# Replacements in an antibody Fv against L-fucose mutarotase

The target, L-fucose mutarotase (residues written without a prefix): MLKGIHPALSPELLKTLAEMGHGDEIVLADAHFPAHSLHKNVIRADGISIDILLEAITPLFEFDAYVDAPLLMMKAVEGDSLDPNVETRYLNAIESAVGFTPNLTCLERFDFYTRAKQAYAVVVSGEIAKYGNIIIKKGVTPIL

The starting Fv (heavy chain H:, light chain L:, each numbered sequentially): VH: EVTLKESGPALVKPTQTLTLTCTFSGFSLSTDKVGLGWIRQPPGKALEWLANIYWVDIKFYNPSLKNRLTISKDTSKNQVVLTMTNMDPVDTATYYCARTKFLSFGVWGQGTMVTVSS VL: DIQMTQSPSSLSASVGDRVTITCLASEDIRARLAWYQQKPGKAPKLLIYAASDLESGVPSRFSGSGSGTDYTLTISSLQPEDFATYYCQQVKNNIYTFGGGTKVEIK

A model of the two together, with the target as the first chain:
Amino acid sequence: MLKGIHPALSPELLKTLAEMGHGDEIVLADAHFPAHSLHKNVIRADGISIDILLEAITPLFEFDAYVDAPLLMMKAVEGDSLDPNVETRYLNAIESAVGFTPNLTCLERFDFYTRAKQAYAVVVSGEIAKYGNIIIKKGVTPIL
Amino acid sequence: EVTLKESGPALVKPTQTLTLTCTFSGFSLSTDKVGLGWIRQPPGKALEWLANIYWVDIKFYNPSLKNRLTISKDTSKNQVVLTMTNMDPVDTATYYCARTKFLSFGVWGQGTMVTVSS
Amino acid sequence: DIQMTQSPSSLSASVGDRVTITCLASEDIRARLAWYQQKPGKAPKLLIYAASDLESGVPSRFSGSGSGTDYTLTISSLQPEDFATYYCQQVKNNIYTFGGGTKVEIK
């Protein structure tokens, strides 16, 4: 455990976050997401909810300023319902950690899976919410 | 105690540029990791959001007014400044600054009335 | 651009009445909604954020509910200090839109 580093951040996840460049994306996947089927670089964060991972990651993580929405989530498929509290729970975790709410867009299921395949890594969490996956796009870290 | 106070001209002529300053105390944008926004209200009408600025210098503008608005901050002075160009009589309103709360505005200034007329 | 339709535009009620105010969004805003109270000559006051979360210091007679496009502010037992104008506000992707307001008057 390192001073100033949230305990939810494993050494592997910290390494991955540091390796990511401007415009690289990382998927925080709910427990239902087929991560190992879709991606070669899977990091396990079993038992940790996505709101906790967001609280841990986003203070270390500049959001991409060159896109309309650096946050992407998945739409419910037709005929299914979405718990609106999942998204607000995630946005509240981010705002508590970084002090503003980045723009968020929802993708259709196939578009989300296509985007996730192109991500730098997929983090599998203990999040049990249906449609609880979120993609984050990294921006430029300012140096002062 | 948290306070916000709007200041600027009470009267502006058409085509002129309005500059409004929000001076705040009892909190810090960086320490408290919050933003400030500007909202206006024409007499007897509904509220209209103008712009937000956050401690990380991220800015958002009302799309219908984006070409007329500039928001900036001076954290050393605890101030946020809104500039609105090409003022018109329809821009006559009370202008409020407000501190952000999750998906909302939790603390408001008392507002300053700006009249745009010849 | 998301439009907020607030209804009714005005209502008359007596102290002790249950009052319900509705906001309809032009698209799903996923609970990104706040409610404000405004008295004449005063700044708005936040009542409810995130559709249903009560702001600190706001009486428990105020509650918010709804999802998708349909949201409701309820005052369970109207008090004399509750005669005011109420506004809803959505924020999707950091673009804020207010409803047209509901004036609550003494009957």
């Amino acid at each position: 455990m390192l001073k100033g580093i949230h305990p939810a951040l494993s050494p592997e996840l910290l390494k991955t976050l540091a390796e990511m460049g401007h415009g690289d994306e990382i998927v925080l996947a709910d427990a239902h997401f087929p991560a190992h089927s879709l991606h070669k670089n899977v990091i396990r964060a079993d038992g940790i909810s996505i709101d906790i991972l967001l609280e841990a990651i986003t203070p270390l993580f500049e959001f991409d300023a060159y896109v309309d929405a650096p946050l992407l989530m998945m739409k419910a498929v037709e005929g299914d319902s979405l718990d609106p509290n999942v998204e607000t729970r995630y946005l509240n975790a981010i705002e508590s950690a970084v002090g503003f709410t980045p723009n968020l867009t929802c993708l259709e299921r196939f578009d989300f899976y296509t985007r996730a395949k192109q991500a730098y890594a997929v983090v599998v969490s203990g999040e049990i919410a249906k449609y609880g996956n979120i993609i984050i796009k990294k921006g430029v870290t300012p140096i002062l | 105690e948290v306070t916000l106070k709007e200041s600027g001209p009470a009267l502006v002529k058409p085509t002129q540029t309005l500059t409004l300053t929000c001076t705040f105390s009892g909190f810090s944008l960086s320490t408290d990791k919050v933003g400030l926004g500007w909202i206006r209200q024409p007499p007897g009408k509904a509220l209209e959001w103008l712009a937000n600025i956050y401690w990380v210098d991220i800015k958002f503008y009302n799309p219908s007014l984006k070409n007329r608005l500039t928001i900036s901050k001076d954290t050393s002075k605890n101030q946020v400044v809104l500039t609105m160009t090409n003022m018109d009589p329809v821009d006559t309103a009370t202008y409020y600054c407000a501190r952000t709360k999750f998906l909302s505005f939790g603390v408001w200034g008392q507002g300053t009335m700006v009249t745009v007329s010849s | 651009d998301i439009q907020m339709t607030q209804s009714p535009s005005s209502l008359s009620a007596s102290v002790g009445d249950r009052v319900t105010i509705t906001c309809l969004a032009s698209e799903d805003i996923r609970a990104r909604l706040a409610w404000y109270q405004q008295k004449p000559g005063k700044a708005p006051k936040l009542l409810i954020y995130a559709a249903s979360d009560l702001e600190s210091g706001v009486p428990s007679r105020f509650s918010g509910s709804g999802s998708g496009t349909d949201y409701t502010l309820t005052i369970s037992s109207l008090q004399p200090e509750d005669f005011a104008t109420y506004y809803c506000q959505q924020v999707k992707n950091n673009i804020y839109t207010f409803g047209g307001g509901t004036k609550v008057e003494i009957k």

All structures and changes in binding were predicted by computation, and none was confirmed by measurement.

## Histidine in place of H:Leu103

Histidine in place of H:Leu103 was predicted to be severely damaging. The leucine, in CDR-H3, had only grazed Glu95, and the mutant could not be placed reliably on the target. A polar ring may have suited this loop less than an aliphatic side chain, but the contacts did not explain so large a loss.

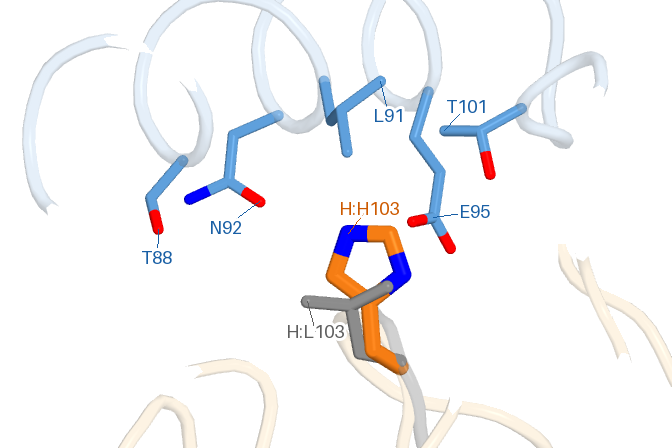
Histidine (orange) in place of H:Leu103 (gray), with target residues Thr88, Leu91, Asn92, Glu95 and Thr101 in blue. Only one of the repeated predictions is pictured each time, with dashes for its possible hydrogen bonds; the discussion ignores those that don't recur across predictions.

## Tyrosine in place of L:Arg32

With tyrosine in place of L:Arg32, predicted binding was reduced. The arginine, in CDR-L1, had formed a salt bridge with Glu87 on a target helix. Tyrosine hydrogen-bonded to that glutamate and packed against it and Leu91, while H:Leu103 gained contact with Thr101. The added packing apparently could not make up for the lost charge pair.

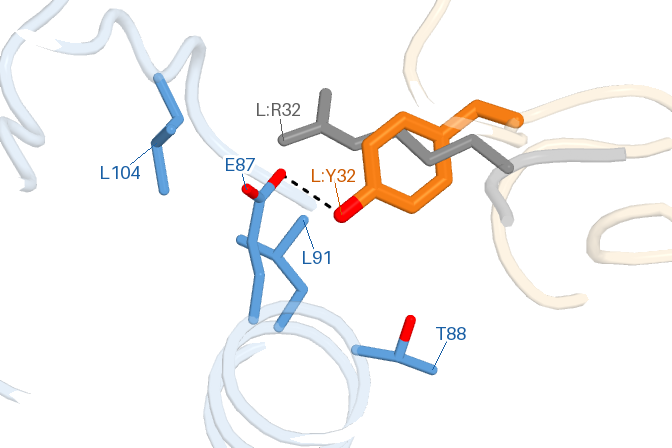
Tyrosine in place of L:Arg32, beside Glu87, Thr88, Leu91 and Leu104.

## Isoleucine at H:100, serine at H:106 and tyrosine at L:32

A mutant with isoleucine in place of H:Thr100, serine in place of H:Gly106 and tyrosine in place of L:Arg32 came out behind in the prediction. Neither CDR-H3 position had made a lasting target contact; afterwards, the isoleucine merely brushed Glu95 and the serine still made none. Tyrosine again exchanged the Glu87 salt bridge for a hydrogen bond and packing, and the heavy-chain replacements did not rescue it. The starting Fv remained the parent sequence.

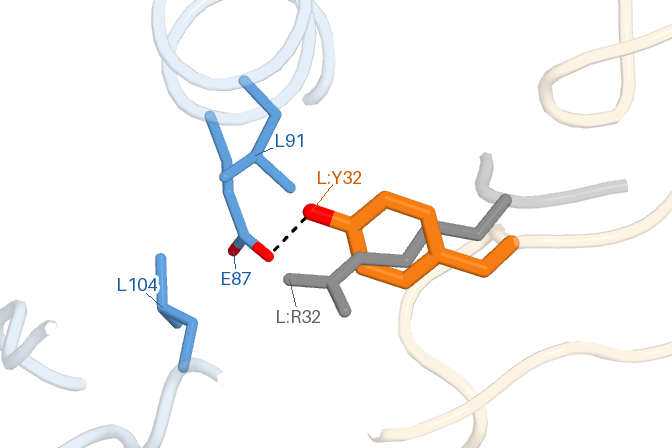
Tyrosine in place of L:Arg32, with Glu87, Leu91 and Leu104.

## Leucine in place of L:Ala31

Leucine in place of L:Ala31 was expected to help. The small CDR-L1 alanine had scarcely reached Thr88, whereas leucine rested against Pro84 and Asn85 at the start of the helical stretch. Its longer, nonpolar side chain probably covered surface that a methyl group left exposed, particularly the proline ring. This mutant became the parent sequence.

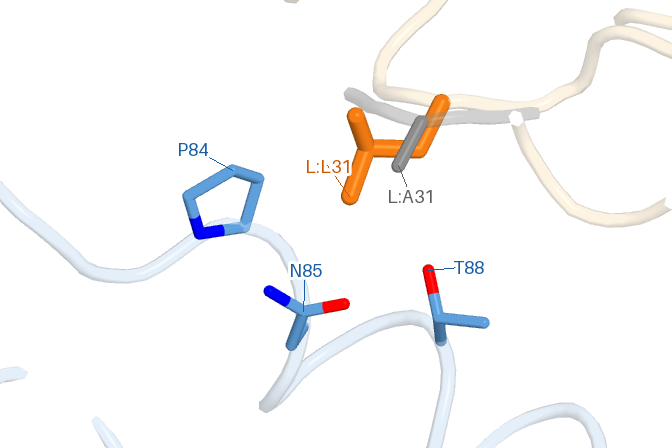
Leucine in place of L:Ala31, near Pro84, Asn85 and Thr88.

## Asparagine at H:54, arginine at H:101 and glutamine at L:94

Predicted binding was sharply reduced by asparagine in place of H:Tyr54, arginine in place of H:Lys101 and glutamine in place of L:Asn94. In the parent sequence, H:Tyr54 of CDR-H2 lay against Phe100, H:Lys101 grazed Glu95, and L:Asn94 of CDR-L3 hydrogen-bonded to Asn103 and the Thr101 backbone. No dependable model of the mutant complex emerged. Losing aromatic packing or lengthening a well-placed amide could each have been costly, but no single replacement could be blamed.

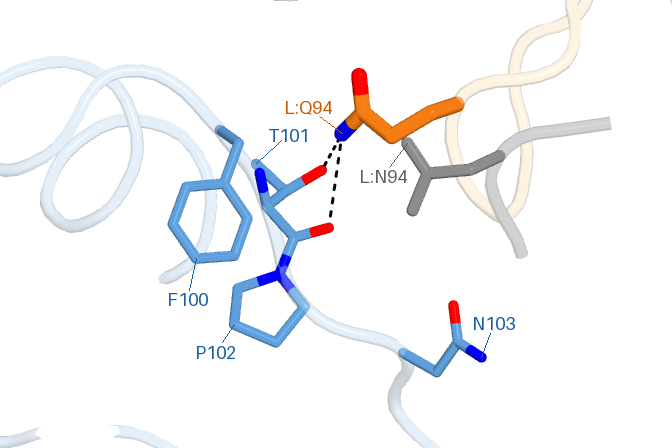
Glutamine in place of L:Asn94, with Phe100, Thr101, Pro102 and Asn103.

## Serine at H:55, tyrosine at H:60 and alanine at L:91

The combination of serine in place of H:Trp55, tyrosine in place of H:Phe60 and alanine in place of L:Val91 came out ahead in the prediction. In CDR-H2, serine gave up the tryptophan's hydrogen bond to the Val98 backbone, while tyrosine lightly touched Phe100, Thr101 and Asn103, where phenylalanine had made no persistent contact. Neither residue at L:91 engaged the target steadily.

Elsewhere, the H:Phe102 backbone gained a hydrogen bond to Glu95 and H:Leu103 settled against Thr101, although L:Asn93 lost its packing with Asn103. The benefit may therefore have come indirectly, from better seating of CDR-H3, and could not be assigned to one replacement. All three were carried forward.

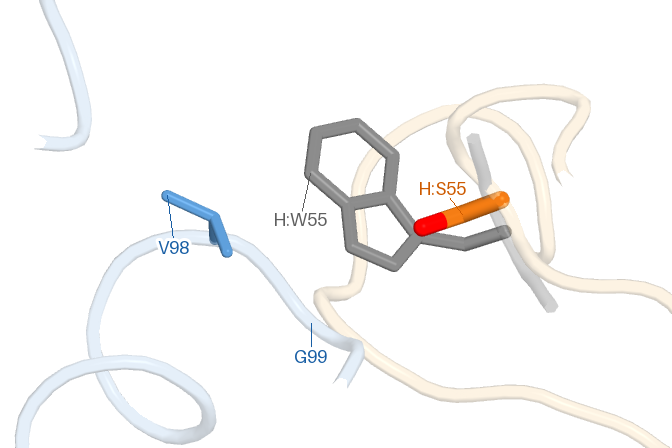
Serine in place of H:Trp55, with Val98 and Gly99.

## Lysine in place of L:Arg32

Lysine in place of L:Arg32 improved predicted binding. The salt bridge with Glu87 was preserved, and H:Lys33 gained packing against Gly99. Lysine's more compact charged group may have let the Fv settle more favorably, although the local contacts did not distinguish the two residues. The lysine joined the parent sequence.

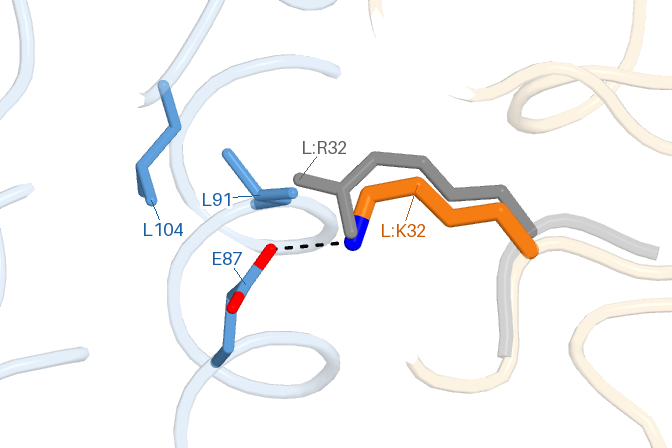
Lysine in place of L:Arg32, beside Glu87, Leu91 and Leu104.

## Phenylalanine in place of H:Tyr60

Restoring phenylalanine in place of H:Tyr60 left predicted binding essentially unchanged. Packing against Phe100 took the place of tyrosine's glancing contacts with Phe100, Thr101 and Asn103. The hydroxyl group thus seemed dispensable, but without a gain the parent sequence kept tyrosine.

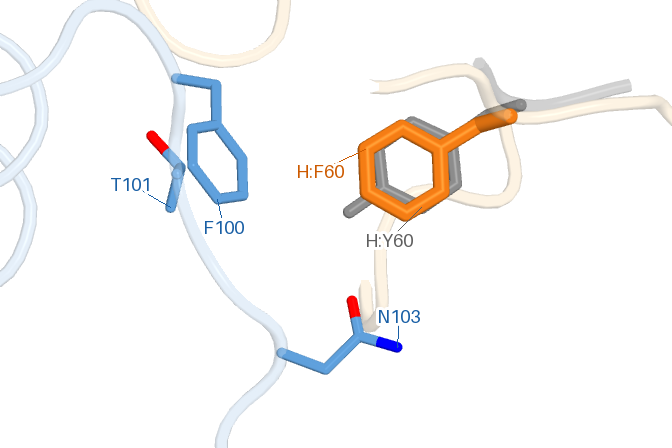
Phenylalanine in place of H:Tyr60, near Phe100, Thr101 and Asn103.

## Leucine in place of H:Tyr60

Leucine in place of H:Tyr60 was predicted to be tolerated, with no clear gain or loss. It only skimmed Phe100. L:Asn94 gained packing against that ring, while H:Val56 lost it and H:Lys33 no longer lay against Gly99. An aromatic side chain appeared unnecessary at H:60, and the parent sequence was retained.

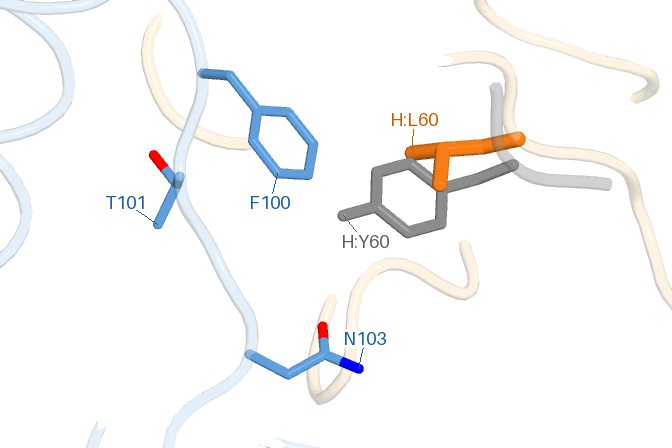
Leucine in place of H:Tyr60, with Phe100, Thr101 and Asn103.

## Methionine in place of H:Ile58

The mutant with methionine in place of H:Ile58 came out about level in the prediction and was not adopted. Both side chains packed against Phe100 from CDR-H2, suggesting that either a branched or a flexible hydrophobic residue could supply this contact.

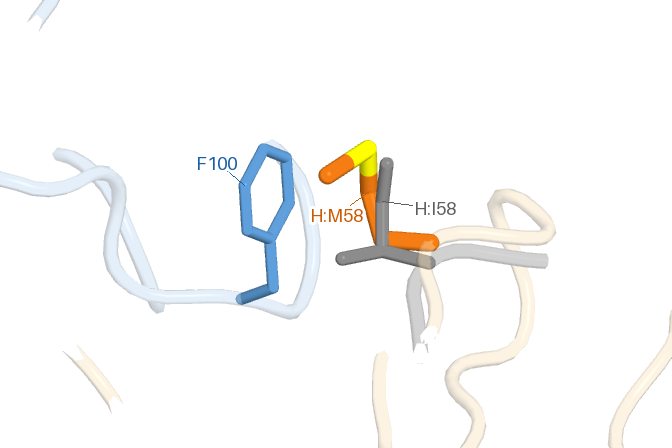
Methionine in place of H:Ile58, next to Phe100.

## Asparagine in place of H:Leu103

Asparagine in place of H:Leu103 was expected to hurt. Leucine's packing against Thr101 gave way to a hydrogen bond with the same residue. L:Asn93 also gained a hydrogen bond to the Leu104 backbone, and H:Lys33 lost its packing with Gly99. An amide must shed water to bond at an interface, so the exchange may have yielded little. Together with the histidine mutant, this suggested a preference for a nonpolar residue at H:103.

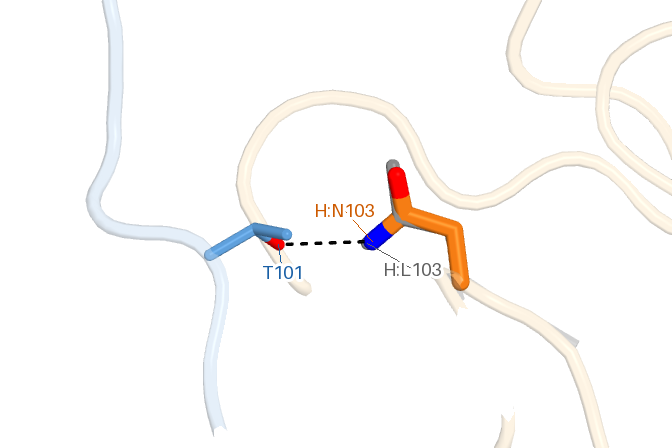
Asparagine in place of H:Leu103, next to Thr101.

## Tyrosine in place of H:Lys33

Tyrosine in place of H:Lys33 was predicted to be damaging. Both residues lay along Ala97, Val98 and Gly99, but only the CDR-H1 lysine hydrogen-bonded to the Ala97 backbone. Exposed carbonyls at the end of a helix are good partners for a positively charged donor, which may explain why packing alone fell short.

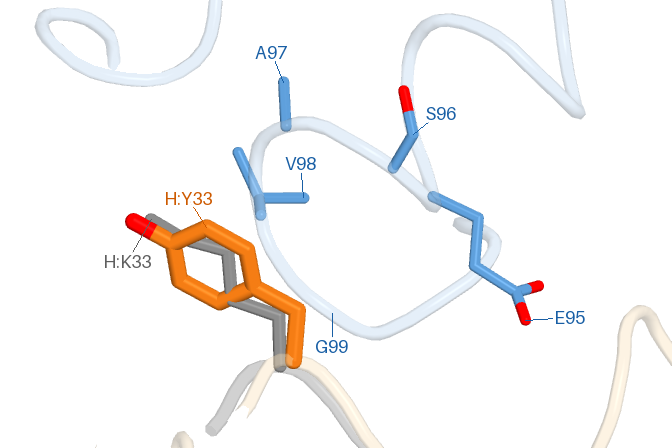
Tyrosine in place of H:Lys33, with the target segment from Glu95 to Gly99.

## Aspartate at H:31, glutamate at H:101 and alanine at L:31

With aspartate in place of H:Thr31, glutamate in place of H:Lys101 and alanine in place of L:Leu31, the mutant came out far behind in the prediction. Alanine reduced the packing against Pro84 and Asn85 to a faint touch on Pro84, undoing an earlier gain. Position H:31 had no stable target contact before or after, and H:101 remained at the fringe of Glu95. Repulsion between the two glutamates may have added to the loss, but this was not tested separately.

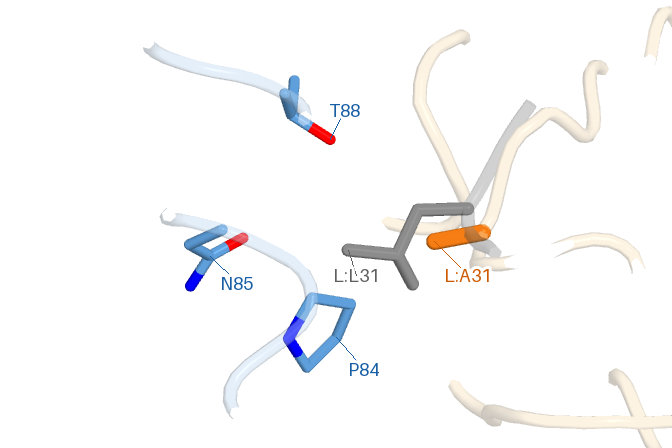
Alanine in place of L:Leu31, near Pro84, Asn85 and Thr88.

## Serine at H:31, phenylalanine at H:60 and arginine at L:32

Serine in place of H:Thr31, phenylalanine in place of H:Tyr60 and arginine in place of L:Lys32 together reduced predicted binding. Serine, like threonine, made no lasting contact, and phenylalanine packed against Phe100. Arginine kept the Glu87 salt bridge, but the packing of H:Lys33 with Gly99 disappeared. Arginine was the likeliest cause, since it reversed a favorable replacement and phenylalanine alone had been neutral, although a contribution from serine was not excluded.

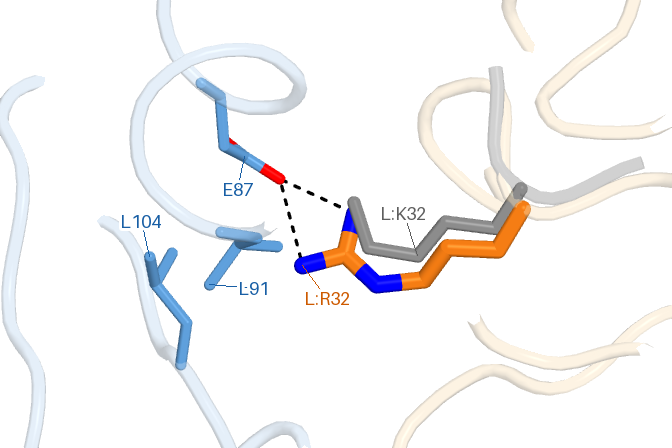
Arginine in place of L:Lys32, beside Glu87, Leu91 and Leu104.

## Tyrosine in place of L:Leu31

Tyrosine in place of L:Leu31 was expected to hurt greatly. It kept leucine's packing against Pro84 but not Asn85. In the heavy chain, H:Lys33 lost packing with Val98, as did H:Phe102 with Glu95. The bulky, rigid ring may have shifted the whole Fv, implying that this site suited a side chain between alanine and tyrosine in size.

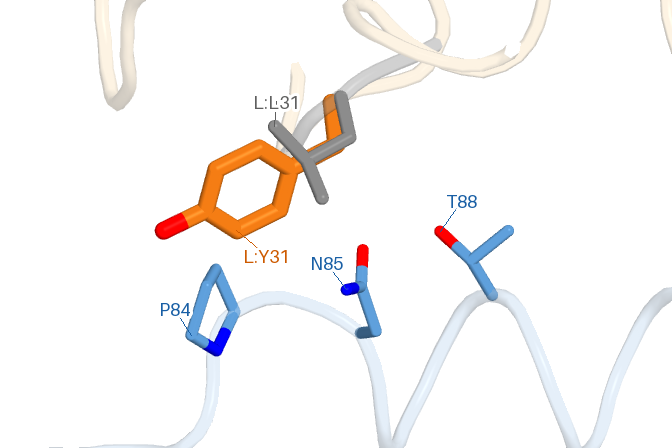
Tyrosine in place of L:Leu31, with Pro84, Asn85 and Thr88.

## Tryptophan at H:54, leucine at H:102 and glutamine at H:103

Combining tryptophan in place of H:Tyr54, leucine in place of H:Phe102 and glutamine in place of H:Leu103 was predicted to be highly damaging. Phenylalanine had spanned Thr88, Leu91, Asn92 and Glu95 on one face of the helix; leucine packed only against Asn92, though the backbone hydrogen bond to Glu95 survived. Tryptophan reached Glu95 and Gly99 as well as Phe100, glutamine stayed against Thr101, and L:Asn93 gained a hydrogen bond to the Leu104 backbone. Poorer coverage of the helix and added polarity at H:103 were plausible causes, but the three effects could not be separated.

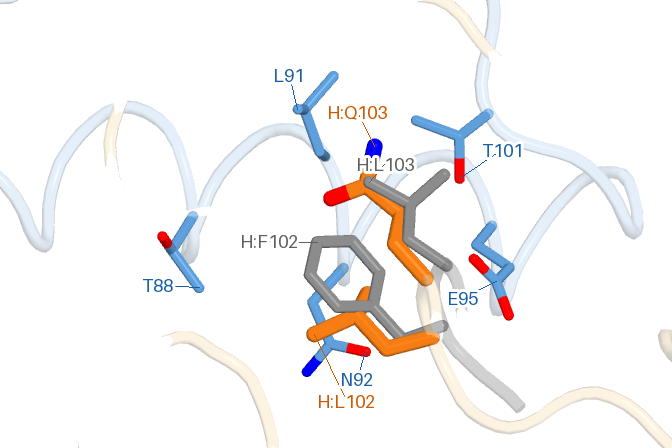
Leucine in place of H:Phe102 and glutamine in place of H:Leu103, with Thr88, Leu91, Asn92, Glu95 and Thr101.

## Asparagine in place of L:Arg30

Predicted binding was reduced with asparagine in place of L:Arg30. This CDR-L1 arginine had formed a salt bridge with Glu87, packed against Glu87 and Cys106, and hydrogen-bonded to the backbone of Leu104 in a target strand. Asparagine offered only a hydrogen bond to Glu87. Although L:Asn93 picked up a bond to the Leu104 backbone, this apparently did not compensate for the lost charge and reach.

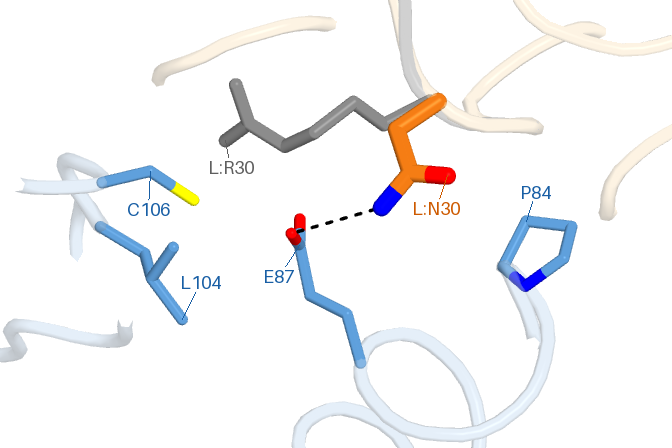
Asparagine in place of L:Arg30, near Pro84, Glu87, Leu104 and Cys106.

## The resulting Fv and the target's preferences

The best design overall was the parent sequence established by lysine in place of L:Arg32: VH: EVTLKESGPALVKPTQTLTLTCTFSGFSLSTDKVGLGWIRQPPGKALEWLANIYSVDIKYYNPSLKNRLTISKDTSKNQVVLTMTNMDPVDTATYYCARTKFLSFGVWGQGTMVTVSS VL: DIQMTQSPSSLSASVGDRVTITCLASEDIRLKLAWYQQKPGKAPKLLIYAASDLESGVPSRFSGSGSGTDYTLTISSLQPEDFATYYCQQAKNNIYTFGGGTKVEIK

It carried H:Ser55, H:Tyr60, L:Leu31, L:Lys32 and L:Ala91. Its predicted binding was greatly improved over that of the starting Fv, and its interface was modelled with confidence.

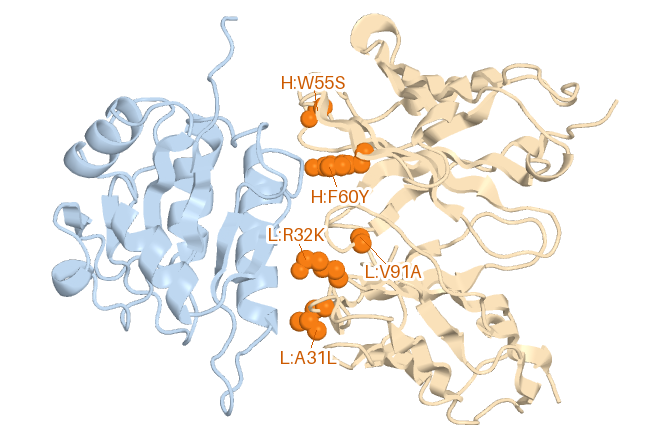
The final complex, with the target in pale blue, the Fv in pale orange and side chains that differ from the start as orange spheres.

In CDR-L1, the predictions favored positive charge around Glu87, from a long-reaching arginine at L:30 and preferably lysine at L:32. Between them, they favored a medium-sized hydrophobic residue at L:31 against Pro84 and Asn85. In the heavy chain, they favored lysine at H:33 to bond with the Ala97 backbone and nonpolar leucine at H:103 against Thr101.

The modelled interface also rested on the aromatic ring of H:Phe102 across the helix, the hydrophobic cluster of H:Tyr54, H:Val56 and H:Ile58 around Phe100, and the short amides of L:Asn93 and L:Asn94 near Asn103. The requirements here were less certain, since only H:Ile58 was replaced alone. That position accepted methionine, and nearby H:60 accepted tyrosine, phenylalanine or leucine.

The predictions argued against neutral replacements for the partners of Glu87, a very small or bulky aromatic residue at L:31, tyrosine at H:33 and polar residues at H:103. Added packing or a new hydrogen bond was not expected to help where it cost a salt bridge or a well-fitted nonpolar contact.